# A helical minibinder against a deazaflavin-dependent oxidoreductase

The site on this nitroreductase-family enzyme from a Chloroflexota bacterium is largely hydrophobic, with charged residues along its edges. A binder has to fit leucines and aromatic rings while satisfying whatever polar groups it covers. Binding was never measured here, and all structures and outcomes came from computational prediction.

Target sequence: MANSVAPTRAHDRRAPIARVFGPLARLFNPLAVRLAGSRYVPLWAIIRHRGRRSGRLYATPVAIAHTADALIVPLPFGADADWCRNVLAAGGCVVRWMGSEHQMIEPEIIEDSALPAFAAWERSALSALGIRRFLRVRFAPSSLPTL

Starting binder: DEKLVPRFLWFMHLLFQKYENGDDDDDLDALFAALEAMEKALESVPGFNEKKFVKALKKLVGDDVDPKKFFKSFKKALKALKKYKKEEEEEEEE

This is the structural model for those sequences.
């Protein structure tokens, strides 16, 4: 072979994937909006956060695990996501989870110490996706969930 | 059954976050690996049945979304990505 790589256009990895994942995302997003934060889907929550510059309120659906006193949110792209930076800057957020609104405090970026909160297959999925960082937010004492 | 559907949706949500916000080849490779892992996980569930899975999904989301179309599209996506990955590996090895 004269060259080790075919022309760049033949290697556009985003185009074939967009043809497949774009339609899936459009079908999925209404599901996420309806189900996140409901009492039927404990693995999803909605984080309400305020923009650092705009002051506007946003609602972001997130995949989560929970412990007795916290929600653990995987960060597929690290702590630089806007919603995560907003939560860190505010020192907390309001989360809709299991049908109720909860005041969350003490946001903290954690790594492997988050893994015990996840089931075995969830840990396998996190590993496959290369997700190594998590946001932990703790329930304010007045917001601790009743068992 | 019903517990499997929320976990599947949990996984799909993370996948779409990775897809929509991923910027480099490592993120795409992670996407491929995760899809293969999900396929294997579903196949390993005792008594897994696509019909039961789609029925459970419909029960959870109601009539506003077509869960059969969603799951069929998911399977088509897996097939297309496997084909794309095979072609990419052949180019890199050759």
């Amino acid at each position: 072979m004269a060259n080790s790589v075919a022309p760049t256009r033949a290697h556009d990895r985003r185009a074939p994937i967009a043809r497949v994942f774009g339609p899936l995302a459009r079908l999925f997003n209404p599901l996420a909006v309806r189900l996140a934060g409901s009492r039927y889907v404990p693995l999803w929550a909605i984080i309400r956060h305020r923009g650092r510059r705009s002051g506007r309120l946003y609602a972001t659906p997130v995949a989560i695990a929970h412990t007795a006193d916290a929600l653990i949110v995987p960060l597929p792209f690290g702590a630089d996501a806007d919603w995560c930076r907003n939560v860190l800057a505010a020192g907390g957020c309001v989360v809709r989870w299991m049908g109720s609104e909860h005041q969350m405090i003490e946001p903290e970026i954690i790594e492997d110490s988050a893994l015990p909160a996840f089931a075995a297959w969830e840990r396998s999925a996190l590993s496959a996706l290369g997700i190594r960082r998590f946001l932990r937010v703790r329930f304010a004492p007045s917001s601790l969930p009743t068992l | 059954d019903e517990k499997l559907v929320p976990r599947f949706l949990w996984f799909m949500h993370l996948l779409f976050q990775k897809y929509e916000n991923g910027d480099d080849d490592d993120d795409l490779d992670a996407l491929f690996a995760a899809l293969e892992a999900m396929e294997k996980a579903l196949e390993s569930v005792p008594g897994f049945n696509e019909k039961k899975f789609v029925k459970a999904l419909k029960k959870l989301v109601g009539d506003d979304v077509d869960p059969k179309k969603f799951f069929k599209s998911f399977k088509k996506a897996l097939k297309a990505l496997k084909k794309y990955k095979k072609e990419e590996e052949e180019e890199e090895e050759e």

Each mutant was compared with the template, meaning the best design up to that point. Substitutions were carried forward only where stated.

## The beginning of helix 1 and the following loop

On a quick pass, Leu9→Tyr seemed to hurt predicted binding. The binder's leucine had lain against target Phe28 and Trp44, whereas the mutant could not be placed confidently on the target. A rigid ring may have been too bulky there.

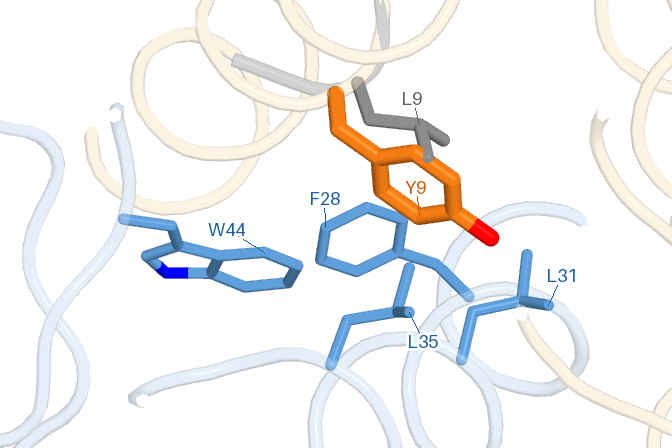
Leu9→Tyr by target Phe28, Leu31, Leu35 and Trp44, with the old side chain gray, the new one orange and target residues blue. The close-ups each come from a single predicted structure, whose polar contacts are dashed; the text goes by what most predictions agree on, which may be fewer bonds.

The Arg7→Tyr change seemed to hurt in the prediction. Arginine had rested on target Trp121, and with no reliable binding mode for the mutant, contacts could not explain the loss.

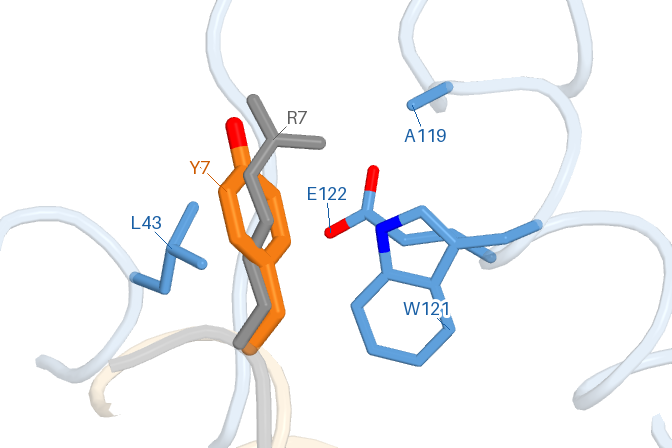
Arg7→Tyr beside target Leu43, Ala119, Trp121 and Glu122.

Introduced together, Gly22→Asp/Asp23→Glu left predicted affinity about the same. Binder position 22 lost a faint contact with target Phe77, and position 23 still only grazed target Arg14. Neither acid formed a salt bridge.

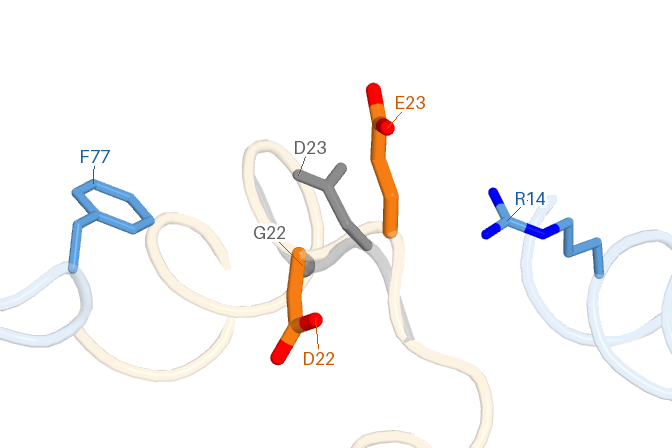
Gly22→Asp/Asp23→Glu near target Arg14 and Phe77.

A quick look at Arg7→Glu suggested better predicted binding, and this mutant became the template. Glutamate kept the contact with target Trp121 and added Leu43 and Glu122. The broader fit apparently outweighed having two negative charges close together.

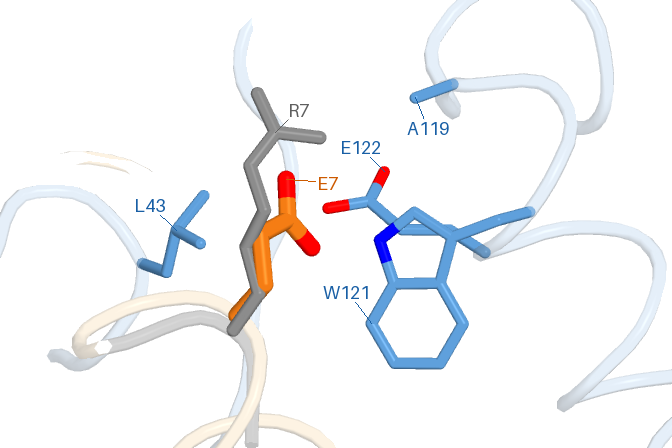
Arg7→Glu with target Leu43, Ala119, Trp121 and Glu122.

The Glu7→Ser change appeared to weaken modelled binding. Serine removed the like-charge pairing but touched only target Trp121, suggesting that reaching Leu43 and Glu122 mattered more than relieving repulsion.

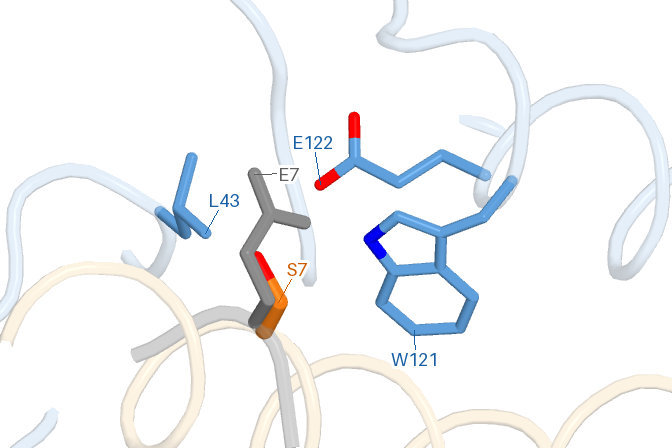
Glu7→Ser next to target Leu43, Trp121 and Glu122.

## The loop before helix 4 and the central pocket

Placed in the binder, Val65→Tyr improved predicted affinity and was carried forward. Valine had contacted target Pro30 and Leu31. Tyrosine kept both, reached Arg34 and hydrogen-bonded to the Leu27 backbone, plausibly anchoring the binder's loop to that target helix.

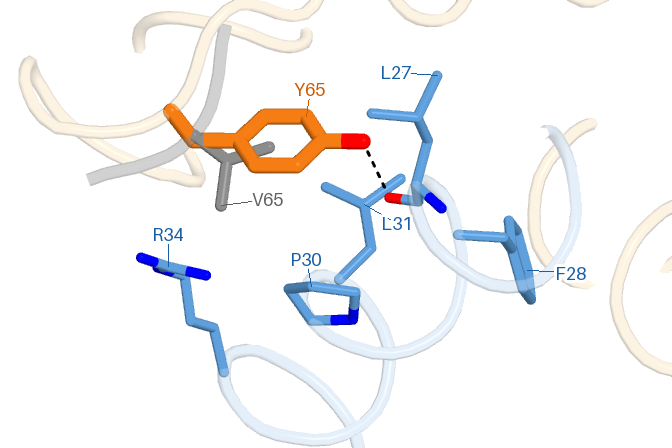
Val65→Tyr against target Leu27, Phe28, Pro30, Leu31 and Arg34.

At first pass, Trp10→Tyr seemed to hurt predicted binding severely. Tryptophan had filled a pocket of target Leu43, Ala63, Phe118, Trp121, Glu122 and Leu126, hydrogen-bonding to the Ile64 backbone. Tyrosine picked up Trp44 but lost that bond along with Trp121, Glu122 and Leu126. The pocket probably required both the indole's breadth and its NH.

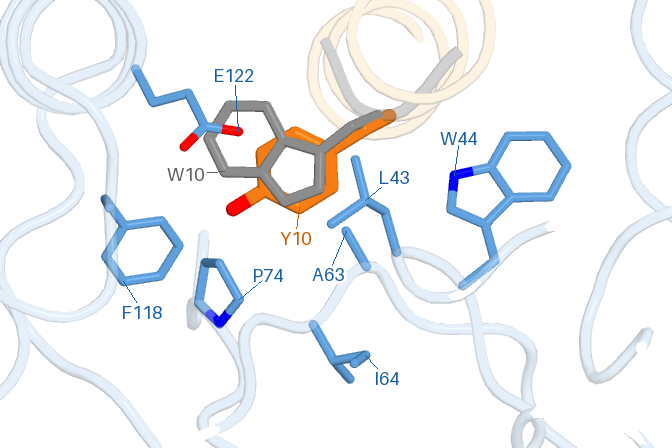
Trp10→Tyr among target Leu43, Trp44, Ala63, Ile64, Pro74, Phe118 and Glu122.

## The arginine edge and the hydrophobic face

The Gly22→Ala/Leu28→Ile change seemed to help modelled binding, giving a new template. The backbone of binder Ala22 hydrogen-bonded to target Arg14, while binder position 28 shifted from target Ile17 to Arg13. Alanine may have steadied the loop, but neither substitution was tested alone.

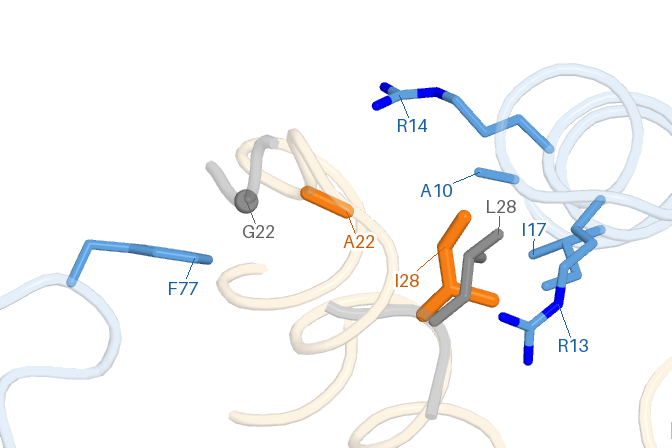
Gly22→Ala/Leu28→Ile with target Ala10, Arg13, Arg14, Ile17 and Phe77.

Built into the template, Leu9→Met/Gln17→Phe badly compromised predicted affinity. Methionine extended from target Trp44 to Phe28, Leu31 and Leu35, and phenylalanine added target Phe77 to the existing Pro76 contact. These gains did not explain the loss, and either substitution could have caused it.

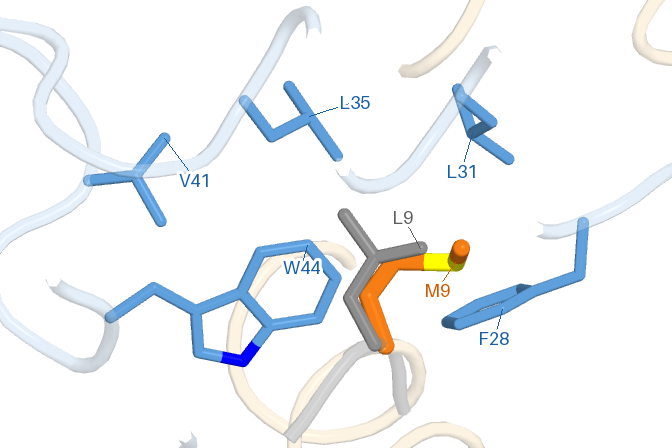
Leu9→Met amid target Phe28, Leu31, Leu35, Val41 and Trp44.

A quick check of Phe70→Val pointed to weaker predicted binding. The binder's ring had covered target Leu24, Leu27 and Phe28. Valine merely brushed the nearby leucines and was probably too short to fill the space.

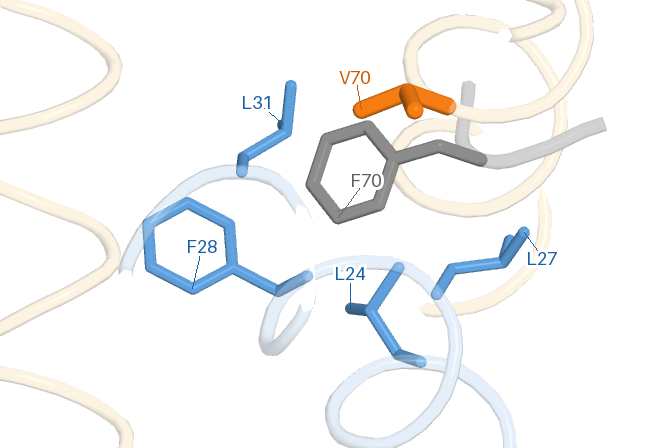
Phe70→Val facing target Leu24, Leu27, Phe28 and Leu31.

The Glu91→Tyr change seemed to do little to predicted binding. Glutamate had no lasting contact with the target, while tyrosine leaned on target Arg9, perhaps too far out on the rim to matter.

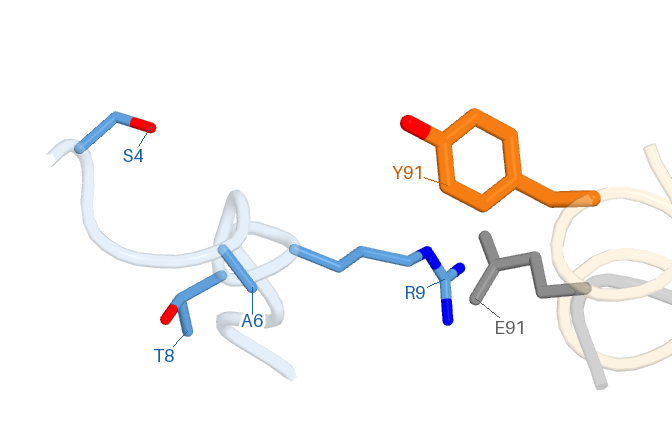
Glu91→Tyr near target Ser4, Ala6, Thr8 and Arg9.

With Asn21→Ser/Ser73→Gln introduced, computed affinity was roughly conserved. Binder position 21 still met target Phe77. The longer Gln73 settled against target Leu24 and Leu27, which serine had only skimmed, with no net benefit for the pair.

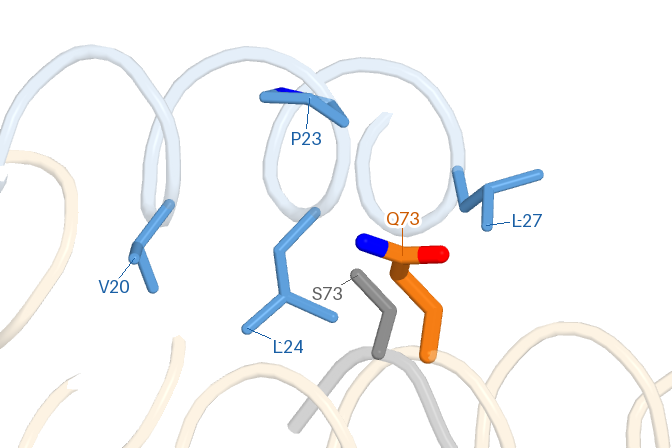
Ser73→Gln alongside target Val20, Pro23, Leu24 and Leu27.

## The pocket and the target's Leu24–Leu35 stretch

On a quick pass, Trp10→Tyr/Ser73→Gln seemed to hurt predicted binding greatly. Glutamine lay against target Pro23, Leu24 and Leu27, but tyrosine again lost target Leu126 and the Ile64 hydrogen bond. Since Trp10→Tyr alone had been very costly, it was the likely cause.

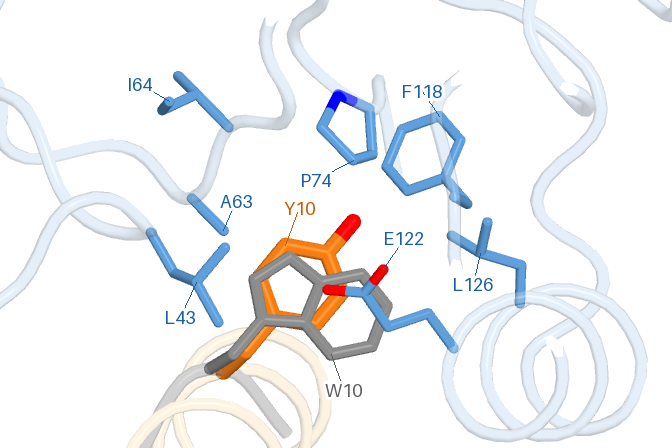
Trp10→Tyr surrounded by target Leu43, Ala63, Ile64, Pro74, Phe118, Glu122 and Leu126.

The Phe70→Tyr change appeared to hurt in the model. Tyrosine hydrogen-bonded to the backbone of target Leu27 but gave up Leu24. Together with the valine mutant, this suggested a need for a large, wholly nonpolar side chain.

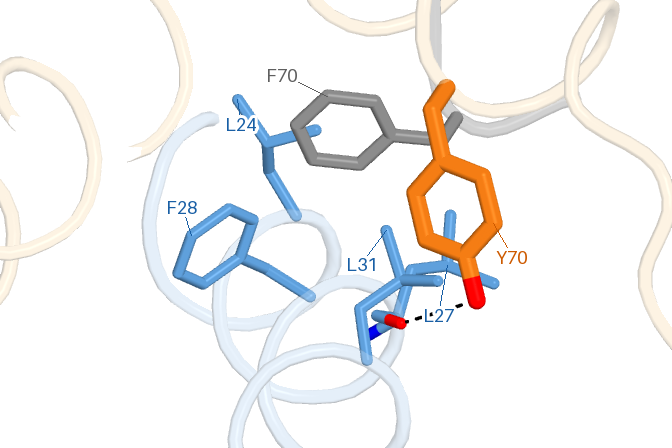
Phe70→Tyr beside target Leu24, Leu27, Phe28 and Leu31.

Put back into the binder, Tyr65→Val lowered predicted affinity. Valine retained target Pro30 and Leu31 but lost both the packing and the hydrogen bond with Leu27, supporting the idea of tyrosine as an anchor.

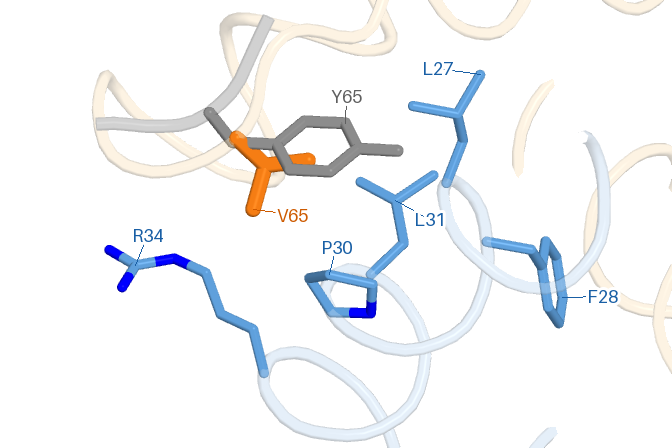
Tyr65→Val by target Leu27, Phe28, Pro30, Leu31 and Arg34.

A quick look at His13→Gln/Phe16→Leu indicated stronger predicted binding, and the pair entered the template. Glutamine preserved histidine's packing and its hydrogen bonds to target Trp44 and the Pro61 backbone. Leucine kept target Leu24, Ala25 and Phe28 but released Phe21. Binder Pro6, Met12 and Phe70 gained contacts, so the binder may have seated better, though the credit could not be divided.

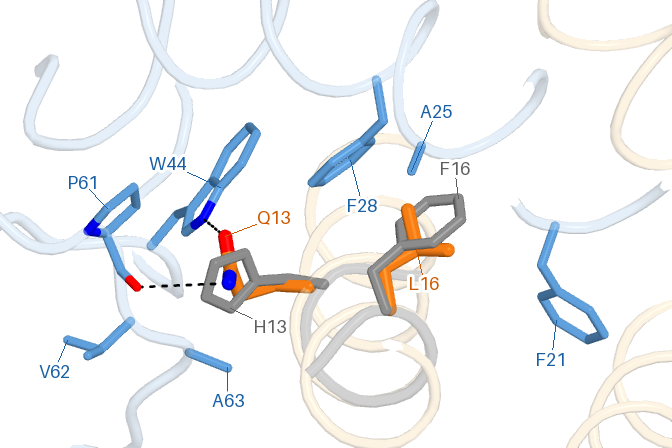
His13→Gln/Phe16→Leu with target Phe21, Ala25, Phe28, Trp44, Pro61, Val62 and Ala63.

The Leu57→Ala/Tyr65→Phe change seemed to hurt modelled binding sharply. Alanine no longer reached target Leu31. Phenylalanine, lacking the hydroxyl, lost the hydrogen bond and its contacts with target Leu27 and Pro30, keeping only Leu31. Both losses may have contributed.

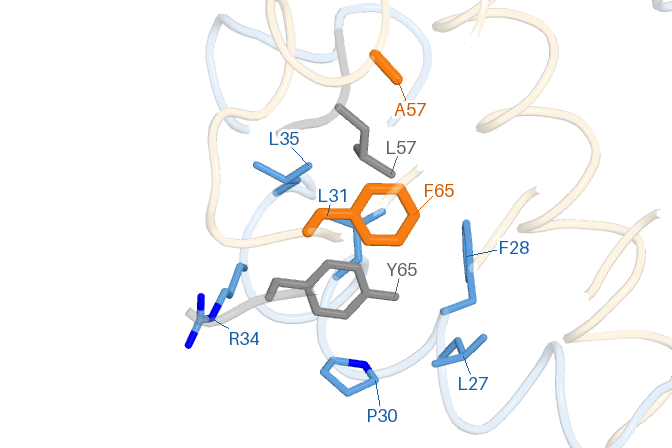
Leu57→Ala/Tyr65→Phe near target Leu27, Phe28, Pro30, Leu31, Arg34 and Leu35.

## The complete interface

The best design carried Arg7→Glu/His13→Gln/Phe16→Leu/Gly22→Ala/Leu28→Ile/Val65→Tyr. It was predicted to bind far better than the starting binder, with a confidently modelled interface.

Final binder: DEKLVPEFLWFMQLLLQKYENADDDDDIDALFAALEAMEKALESVPGFNEKKFVKALKKLVGDDYDPKKFFKSFKKALKALKKYKKEEEEEEEE

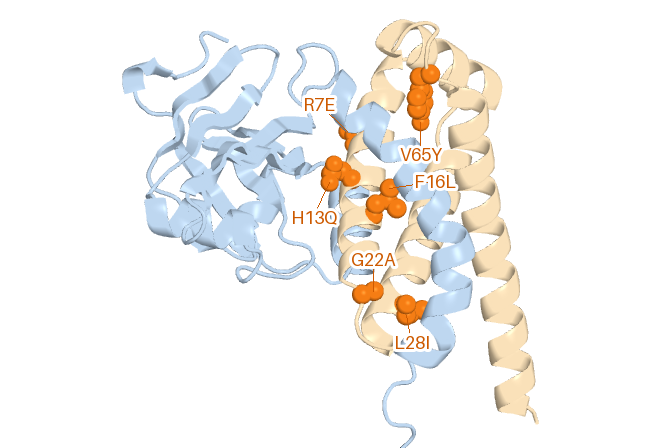
The final complex, with the target pale blue, the binder pale orange and side chains that differ from the start as orange spheres.

The predictions favored a binder with tryptophan at position 10, filling the central pocket and bonding to target Ile64. They also favored phenylalanine at 70 over the target's leucine-rich face, tyrosine at 65 to reach the Leu27 backbone, and glutamate at 7 spanning target Leu43, Trp121 and Glu122. Gln13, hydrogen-bonded to target Trp44 and Pro61, was favored jointly with Leu16, as was Ala22 with Ile28. Salt bridges from binder Asp25, Asp29 and Glu88 to target Arg13, and from binder Asp64 to target Arg34, lined the edges, although their importance went untested.

The predictions argued against tyrosine at binder positions 7, 9, 10 or 70, against short side chains at 7, 65 or 70, and against the pairs Met9/Phe17 and Ala57/Phe65. Extra contact alone did not reliably improve predicted binding, which appeared to depend on matching side-chain shape to each patch and placing polar groups where the target could pair with them.